The target is bacterial holo-[acyl-carrier-protein] synthase: MIVGLGIDVARVDRIEDYLNRFGDRFIARVCTESEQREAARYSHTKSKANHLAGRIAAKEAASKALGTGFSGGVSWKDFEIVRQAGGCPLLRATGVAAQKMSQRGVSNVVLSISHDGGIAAAVVVFEGE

The starting binder is an antibody Fv: VH: QVQLQQSGPGLVKPSQTLSLTCAISGDSNSLRTREWNWIRQSPSRGLEWLGRIYPFKGWKNDYALSVKSRITINPDTSKNQFSLQLNSVTPEDTAVYYCARDADDDPDVFGIWGQGTLVTVSS VL: DIQMTQSPSSLSASVGDRVTITCRASQTVRSYLAWYQQKPGKAPKLLIYAASTLQSGVPSRFSGSGSGTDFTLTISSLQPEDFATYYCQQAWNPPTFGQGTKVEIK

In silico complex, binder last:
């Protein structure tokens, strides 16, 4: 049973502007340590911005699927995007986000990310038993 | 000349909600373009950043881990204000509370501060 | 969270003295370090950000140095208005403050 659904889009150029202005602190604000290591593999700001736009869209979509946005104790680092073998992204939750997901009966999370035309898009579905 | 003016009650009973408001004057559009913080100061804990609200694809919040489950920071664009709510307070929440705007060249540094509000949590 | 440790916790000095305050982070904050001055009953005032960049309107007798984990605030010739408490703050993530250093008149 679907218990939550979220979609978000992020402009790559907006993320690039943040990276140019704030550098690694922007990444440290939004990303877990694992996500920071993955982002560091991109040497050019534009390619890093494209990668991060996907991650940001995914976290925003997850917060919408939860119904909270980034309020009530839910924050960026409560969500972590992990790349599996074969390149498929997974969303993990911790902290307050995980607590709220458990309270809603979420047992599975499905995530998809796509890029085109300077836009990253992400869809998150919460499934429950 | 941007200025921050705080308001709210100075005495709150344990288990109740602490509520403060910070009004921004001198720039009618700065709420939507800057980052807005709450910081508190007590003798036992010193200066402690509590959280912020900022525009990034809509309004976003970041909260200090220590208060994350109890804190809410909201904007009020029609009044050019932002607020702090801290639920379920205890005497350990007694502090001077400051609102603050980010510095011009650094979003994680506090360039403009409100006057401070002493909030005492006591029966 | 990154812990910030200042030393000394207090010091006594005379007008004209060179004063040095140190701040150590529990892990690297690169150069994302700010210094504040606070007088009794007042909000902190930003002096320095990015470890060494003076905030507009701050006298040049204030200077900051350091990177990584070790940072220093220096007042080259202490003035009567400089008797205050000084705080460091790392601006890496999330913001955390040192315990403060009180500078008192001798």
């Amino acid at each position: 049973m679907i218990v939550g659904l979220g979609i978000d889009v992020a402009r790559v150029d907006r993320i690039e502007d943040y990276l140019n202005r704030f550098g690694d602190r922007f990444i440290a604000r939004v990303c877990t340590e694992s996500e920071q290591r993955e982002a560091a593999r991109y040497s050019h700001t534009k390619s890093k911005a494209n990668h991060l736009a996907g991650r940001i869209a995914a976290k925003e979509a997850a917060s919408k699927a939860l119904g909270t946005g980034f309020s009530g104790g839910v924050s960026w680092k409560d969500f972590e995007i992990v790349r599996q073998a074969g390149g498929c992204p997974l969303l993990r939750a911790t902290g307050v986000a995980a607590q709220k997901m458990s309270q809603r009966g979420v047992s599975n999370v499905v995530l998809s990310i796509s890029h085109d035309g300077g836009i990253a898009a992400a869809v998150v579905v919460f499934e429950g038993e | 000349q941007v200025q921050l003016q705080q308001s709210g009650p100075g005495l709150v009973k344990p288990s109740q909600t602490l509520s403060l408001t910070c009004a921004i004057s001198g720039d009618s559009n700065s709420l939507r373009t800057r980052e807005w913080n709450w910081i508190r100061q007590s003798p036992s804990r010193g200066l402690e950043w509590l959280g912020r609200i900022y525009p990034f694809k809509g309004w976003k919040n970041d909260y200090a881990l220590s208060v994350k489950s109890r804190i809410t920071i909201n904007p009020d664009t029609s009044k050019n204000q932002f607020s702090l709510q801290l639920n379920s307070v205890t005497p350990e929440d007694t502090a001077v509370y400051y609102c603050a705007r980010d510095a011009d060249d650094d979003p994680d540094v506090f360039g403009i501060w409100g006057q401070g509000t002493l909030v005492t949590v006591s029966s | 969270d990154i812990q910030m440790t200042q030393s000394p916790s207090s010091l006594s000095a005379s007008v004209g003295d060179r004063v040095t305050i140190t701040c150590r982070a529990s892990q690297t904050v690169r150069s994302y370090l700010a210094w504040y001055q606070q007088k009794p009953g007042k909000a902190p005032k930003l002096l320095i950000y990015a470890a060494s960049t003076l905030q507009s309107g701050v006298p040049s007798r204030f200077s900051g140095s350091g990177s990584g984990t070790d940072f220093t605030l220096t007042i080259s010739s202490l003035q009567p208005e400089d008797f205050a408490t000084y705080y460091c703050q790392q601006a890496w993530n999330p913001p955390t403050f040192g315990q403060g250093t009180k500078v008192e008149i001798k």

Binder residues carry HC (heavy chain) or LC (light chain), and unprefixed residues are the target's. Numbering is sequential along each chain.

The site is largely helical. Target R25 and R29 form a basic patch facing HC E35, HC D106 and HC D108. A hydrophobic group, I15, Y18, F26, I56 and W76, receives HC F56, while acidic D8 and E60 meet HC K57 and HC K60. The light chain covers D24, R25 and A28.

Each round applies swaps to the baseline, the best design so far. All structures and binding effects here come from computation, not measurement.

## Round 1: HC K57R

What HC K57R does, basically, is sharply reduce predicted binding. The lysine, in CDR-H2, forms a salt bridge with D8 and a hydrogen bond to the V9 backbone. With arginine the antibody docks differently, and this residue makes a backbone hydrogen bond to Q36 instead. The larger group may fit poorly in the loop as it stands. The baseline stays.

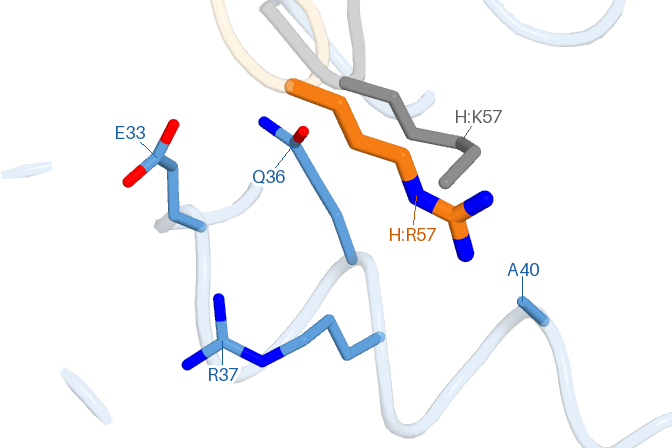
HC K57R in an overlay with target E33, Q36, R37 and A40, showing the old side chain in gray, the new in orange and target residues in blue. Here and below, any dashes link polar atoms that lie close in one sampled model; the description keeps to bonds found in a majority of the models.

## Round 2: HC R52I + HC Y54F + HC D104Q

Against the baseline, this trio likely loses on predicted binding, by a wide margin. HC R52 lies against R29, HC Y54 hydrogen-bonds to W76, and HC D104 has no steady partner. No reliable pose emerges for the variant. Losing the tyrosine hydroxyl may matter, but the swaps cannot be separated.

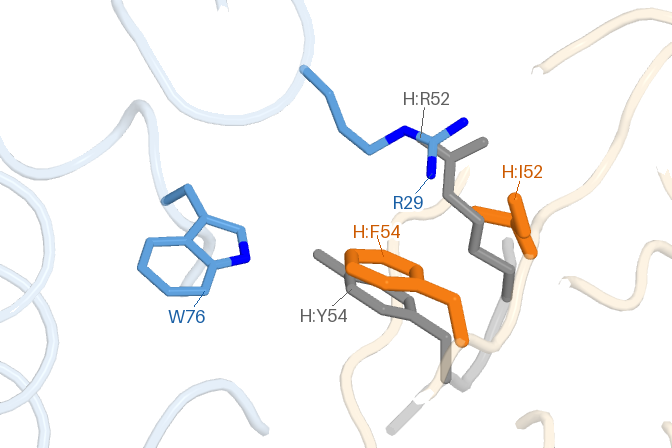
HC R52I + HC Y54F with target R29 and W76.

## Round 3: HC D106N + HC D108E + LC N93M

This variant loses much of its predicted affinity. Both CDR-H3 aspartates pair with R25, HC D108 also pairs with R29, and LC N93 hydrogen-bonds to the A28 backbone. The swaps remove one charge, lengthen the other acid and discard a polar amide, which together may explain why the binder cannot be placed with confidence.

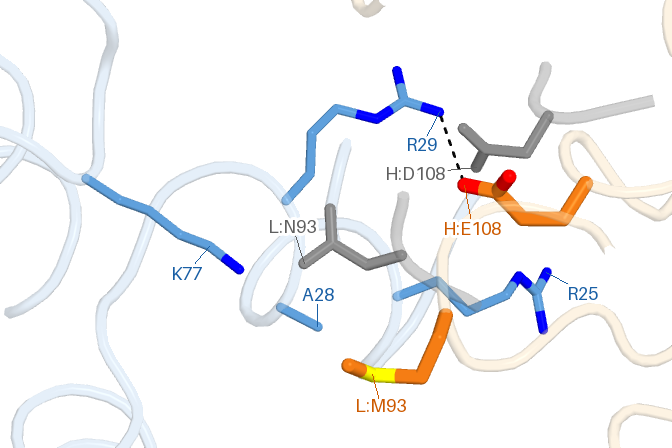
HC D108E + LC N93M with target R25, A28, R29 and K77.

## Round 4: HC D106K + HC D108R + LC Y32W

What these swaps do is greatly weaken modelled binding. Two acids facing the basic patch become bases, and LC Y32, which rests on R25, gains a bulkier ring. The docking becomes uncertain, plausibly through charge repulsion, though the tryptophan could contribute.

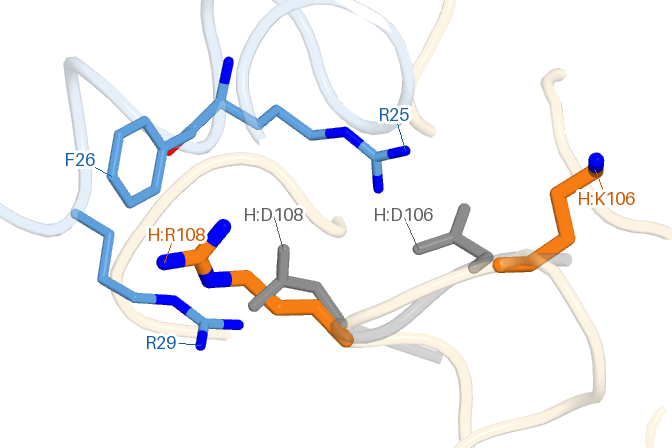
HC D106K + HC D108R in an overlay with target R25, F26 and R29.

## Round 5: HC N61I + LC R30K

Against the baseline, this pair likely wins on predicted binding. In CDR-L1, LC K30 keeps the salt bridge to D24 without the arginine's packing, and LC Y32 gains a hydrogen bond to D24, perhaps because lysine leaves more room. HC position 61 only grazes the target before and after, and HC K68 loses its hydrogen bond to the G73 backbone. Neither swap earns sole credit, and both enter the baseline.

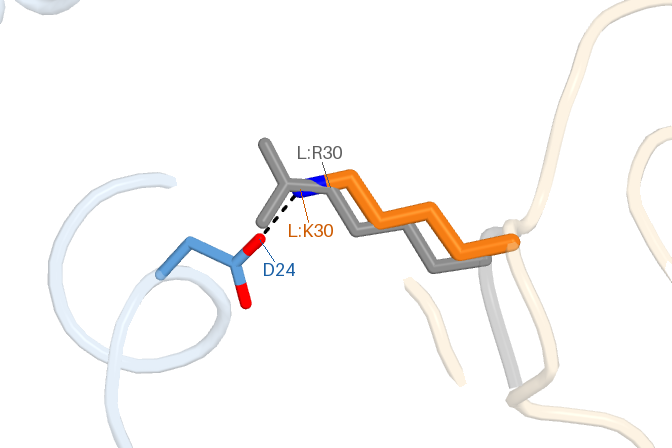
LC R30K with target D24.

## Round 6: HC R52K + HC I61G + HC D106L

This variant loses predicted affinity heavily. HC K52 remains near positive R29 but lacks the arginine's packing. HC L106 cannot pair with R25, and HC D108 loses its bridges to R25 and R29 too. A new backbone hydrogen bond between HC G61 and F70 apparently cannot make up for this.

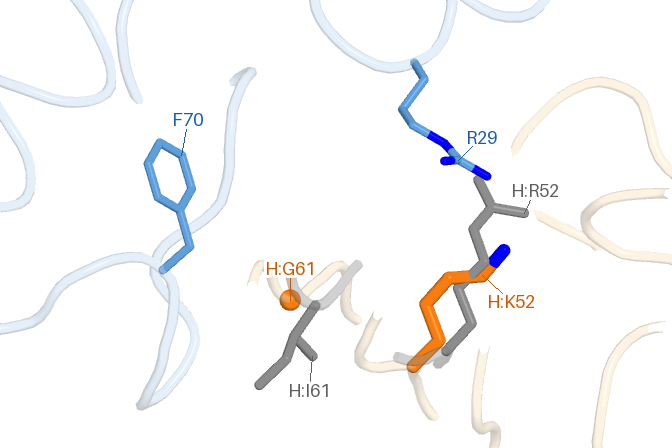
HC R52K + HC I61G with target R29 and F70.

## Round 7: HC P107R

What HC P107R does, basically, is boost predicted binding. Like the proline, this CDR-H3 arginine lies against F22, but it also reaches R29, and neighbouring HC D108 now presses against R25. The added packing seems to outweigh the like charge near R29, which the flanking aspartates may soften. The swap is carried forward.

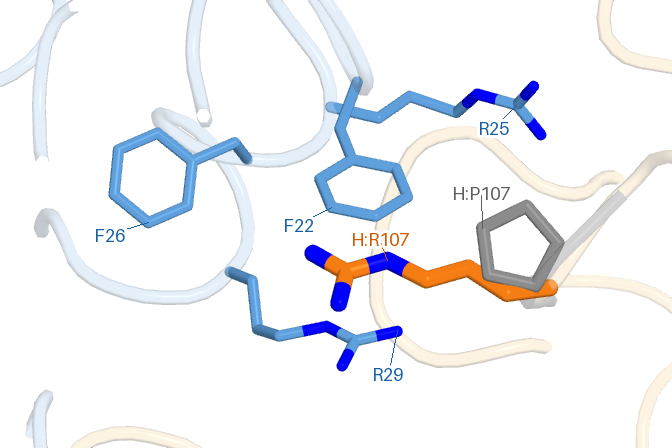
HC P107R with target F22, R25, F26 and R29.

## Round 8: HC E35Y

Against the baseline, HC E35Y likely loses a great deal of predicted binding. The CDR-H1 glutamate forms a salt bridge with R29, and with tyrosine no dependable pose is found. This single swap suggests that the position needs its charge, cannot house a ring, or both.

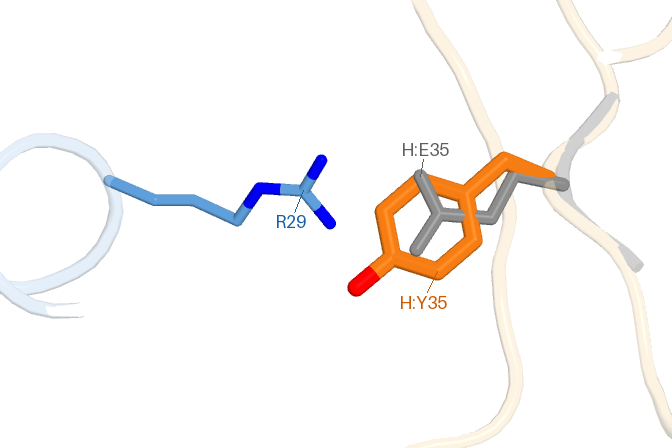
HC E35Y in an overlay with target R29.

## Round 9: HC P55V + HC K57R + HC I61N

This variant gains predicted affinity. HC R57 keeps the lysine's bonds to D8 and V9, adds a salt bridge to E60 and no longer sits close to positive R14. The restored HC N61 hydrogen-bonds to the backbones of F70 and V74, while HC V55, like the proline, only brushes Y18. HC D62 loses a bridge to R29, and HC Y63 its contact with S75.

All three swaps join the baseline. Recall that HC K57R alone fares far worse in round 1, so context matters. Removing the proline may let the loop accommodate arginine, but no variant isolates that effect.

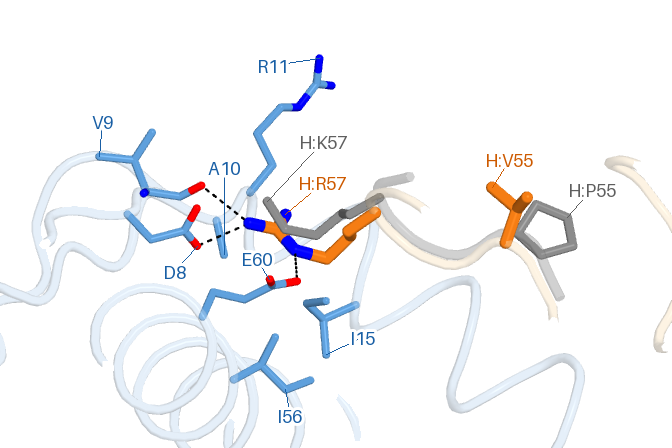
HC P55V + HC K57R with target D8, V9, A10 and E60.

## Round 10: LC K30Y + LC Y32D + LC A91G

What this set does is cut predicted binding steeply. The original residues hold D24 and R25. The variant binds in another orientation, with LC Y30 on I56, E60 and W76, and both LC D32 and LC G91 bonding to R29. Removing a base and adding an acid beside D24 probably disfavors the original arrangement.

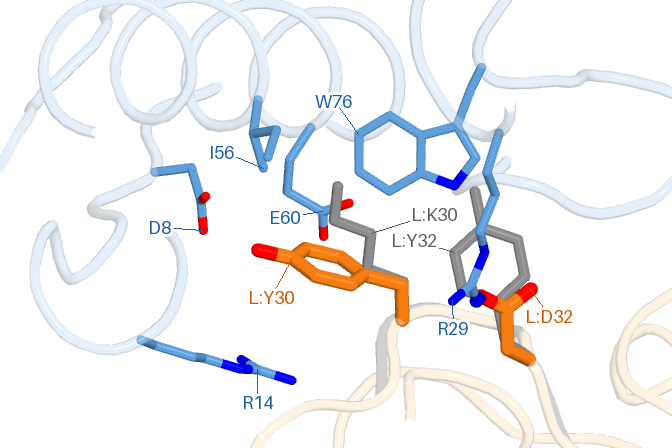
LC K30Y + LC Y32D in an overlay with target R29, I56, E60 and W76.

## Round 11: HC Y54D + HC R57P

Against the baseline, this pair likely loses badly on modelled binding. Aspartate removes the ring that touches R29 and the hydroxyl available to W76. Proline cannot bridge D8 and E60, and may distort CDR-H2. The variant has no convincing placement.

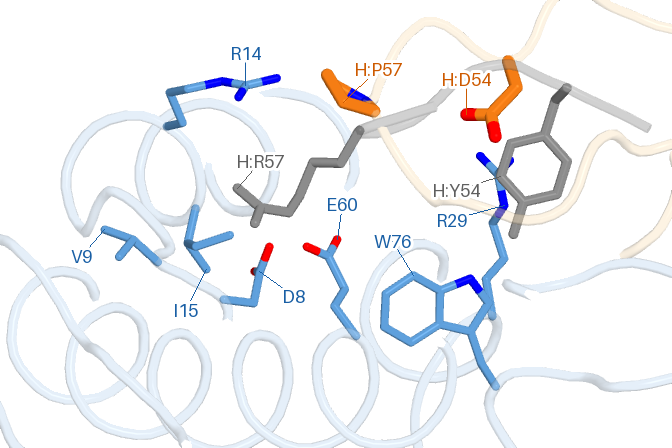
HC Y54D + HC R57P with target D8, R29, E60 and W76.

## Round 12: HC F56K + HC R57G + LC N93F

This variant suffers a large loss of predicted affinity. A charge replaces the ring in the hydrophobic group, glycine removes the side chain serving D8 and E60, and phenylalanine lacks the amide that meets A28. Any of these could explain why the pose is left unresolved.

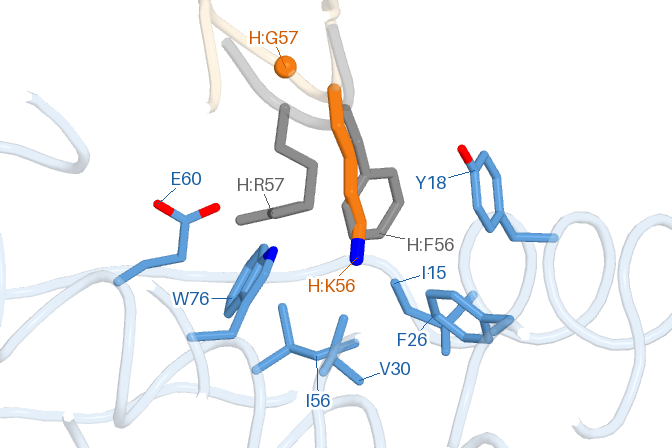
HC F56K + HC R57G in an overlay with target I15, Y18, F26, I56, E60 and W76.

## Round 13: HC R52Y + HC R107K

What this pair does is strongly reduce predicted binding. HC Y52 still lies against R29 and trades a like charge for a hydrogen bond, and HC K107 keeps the F22 contact. Elsewhere, HC N61 loses its bond to F70 and LC N93 its packing against A28. These modest changes do not readily explain so large a drop.

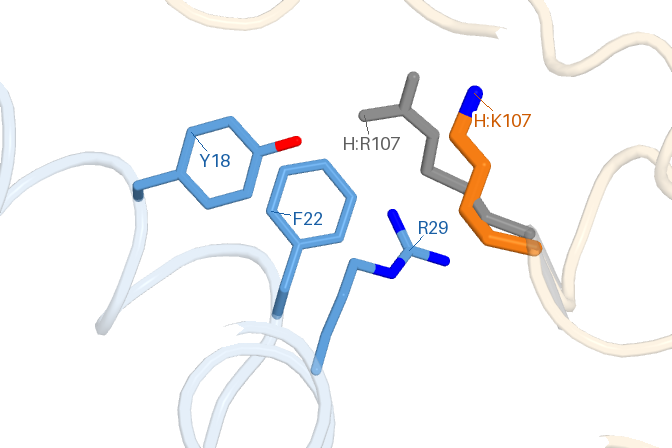
HC R107K with target Y18, F22 and R29.

## Round 14: HC R57P + HC R107P + LC Y32L

Against the baseline, these swaps likely lose by far on predicted binding. They remove the charge that pairs with D8 and E60, undo round 7, and take away the tyrosine that hydrogen-bonds to D24. No trustworthy pose results, and each swap's share is unknown.

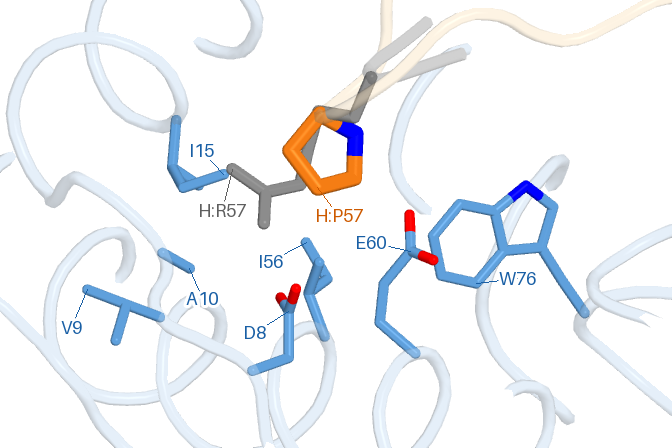
HC R57P with target D8, V9, A10 and E60.

## Round 15: HC F56L + LC Y32Q + LC N93F

This variant loses a great deal of predicted affinity. The antibody reorients: HC L56 leaves the hydrophobic group for D24 and A28, LC F93 moves from A28 to Y18 and F26, and LC Q32 abandons D24 and R25 to skim F70 and W76. Possibly the hydrophobic group favors a ring and recruits the new one.

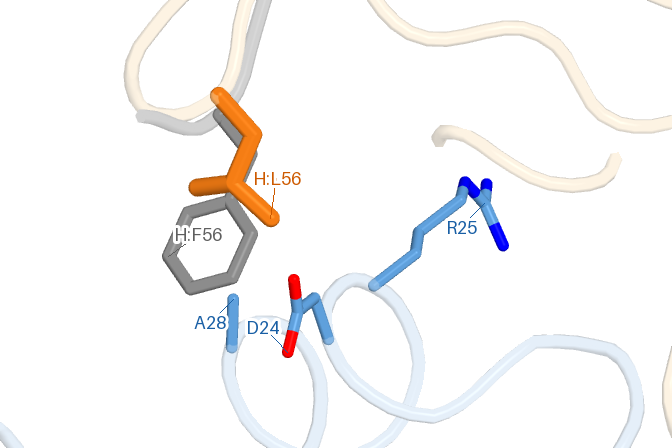
HC F56L in an overlay with target D24, R25 and A28.

## Round 16: HC Y54D + LC A91L

What these two swaps do is lower predicted binding severely. HC Y54 touches both R29 and W76, a span aspartate is unlikely to cover. LC A91 hydrogen-bonds to R25 through its backbone, a close approach that leucine may crowd. The binding geometry is uncertain, and the baseline stays.

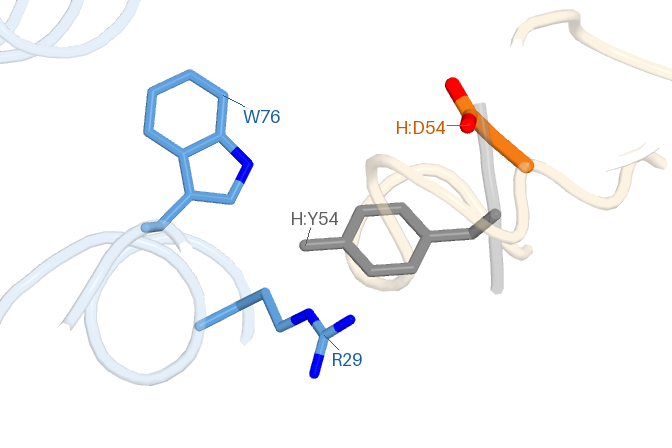
HC Y54D with target R29 and W76.

## The resulting design

The best design comes from round 9: VH: QVQLQQSGPGLVKPSQTLSLTCAISGDSNSLRTREWNWIRQSPSRGLEWLGRIYVFRGWKNDYALSVKSRITINPDTSKNQFSLQLNSVTPEDTAVYYCARDADDDRDVFGIWGQGTLVTVSS VL: DIQMTQSPSSLSASVGDRVTITCRASQTVKSYLAWYQQKPGKAPKLLIYAASTLQSGVPSRFSGSGSGTDFTLTISSLQPEDFATYYCQQAWNPPTFGQGTKVEIK

It carries HC P55V + HC K57R + HC P107R + LC R30K, with HC position 61 back to asparagine. It is predicted to bind far better than the start, with a confidently modelled interface.

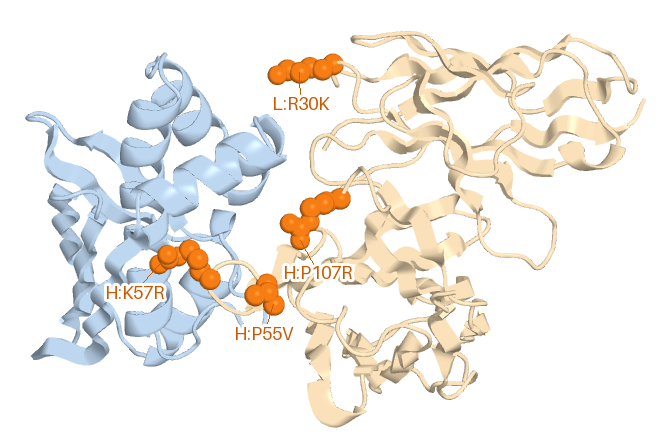
The final complex, target pale blue and binder pale orange, with side chains that differ from the start as orange spheres.

## What the target wants

At the basic patch, the predictions favor acids: HC E35, HC D106 and HC D108. Between the aspartates, arginine beats proline at HC position 107, where it lies against F22.

In CDR-H2, they favor aromatic HC F56 in the hydrophobic group, HC Y54 between R29 and W76, and bases at HC positions 57 and 60 facing D8 and E60. Arginine at HC position 57 succeeds only alongside other swaps. The favored design also keeps HC R52 against R29 despite the like charge, and HC N61 bonded to the target's loop backbone.

On the light chain, they favor LC K30 and LC Y32 at D24, small LC A91 and aromatic LC W92 at R25, and polar LC N93 at A28.

Most of these preferences are inferred from combined swaps. With that caution, the predictions argue against neutralizing or reversing the acids facing R25 and R29, removing the interface's aromatic rings, or placing proline or glycine at HC position 57.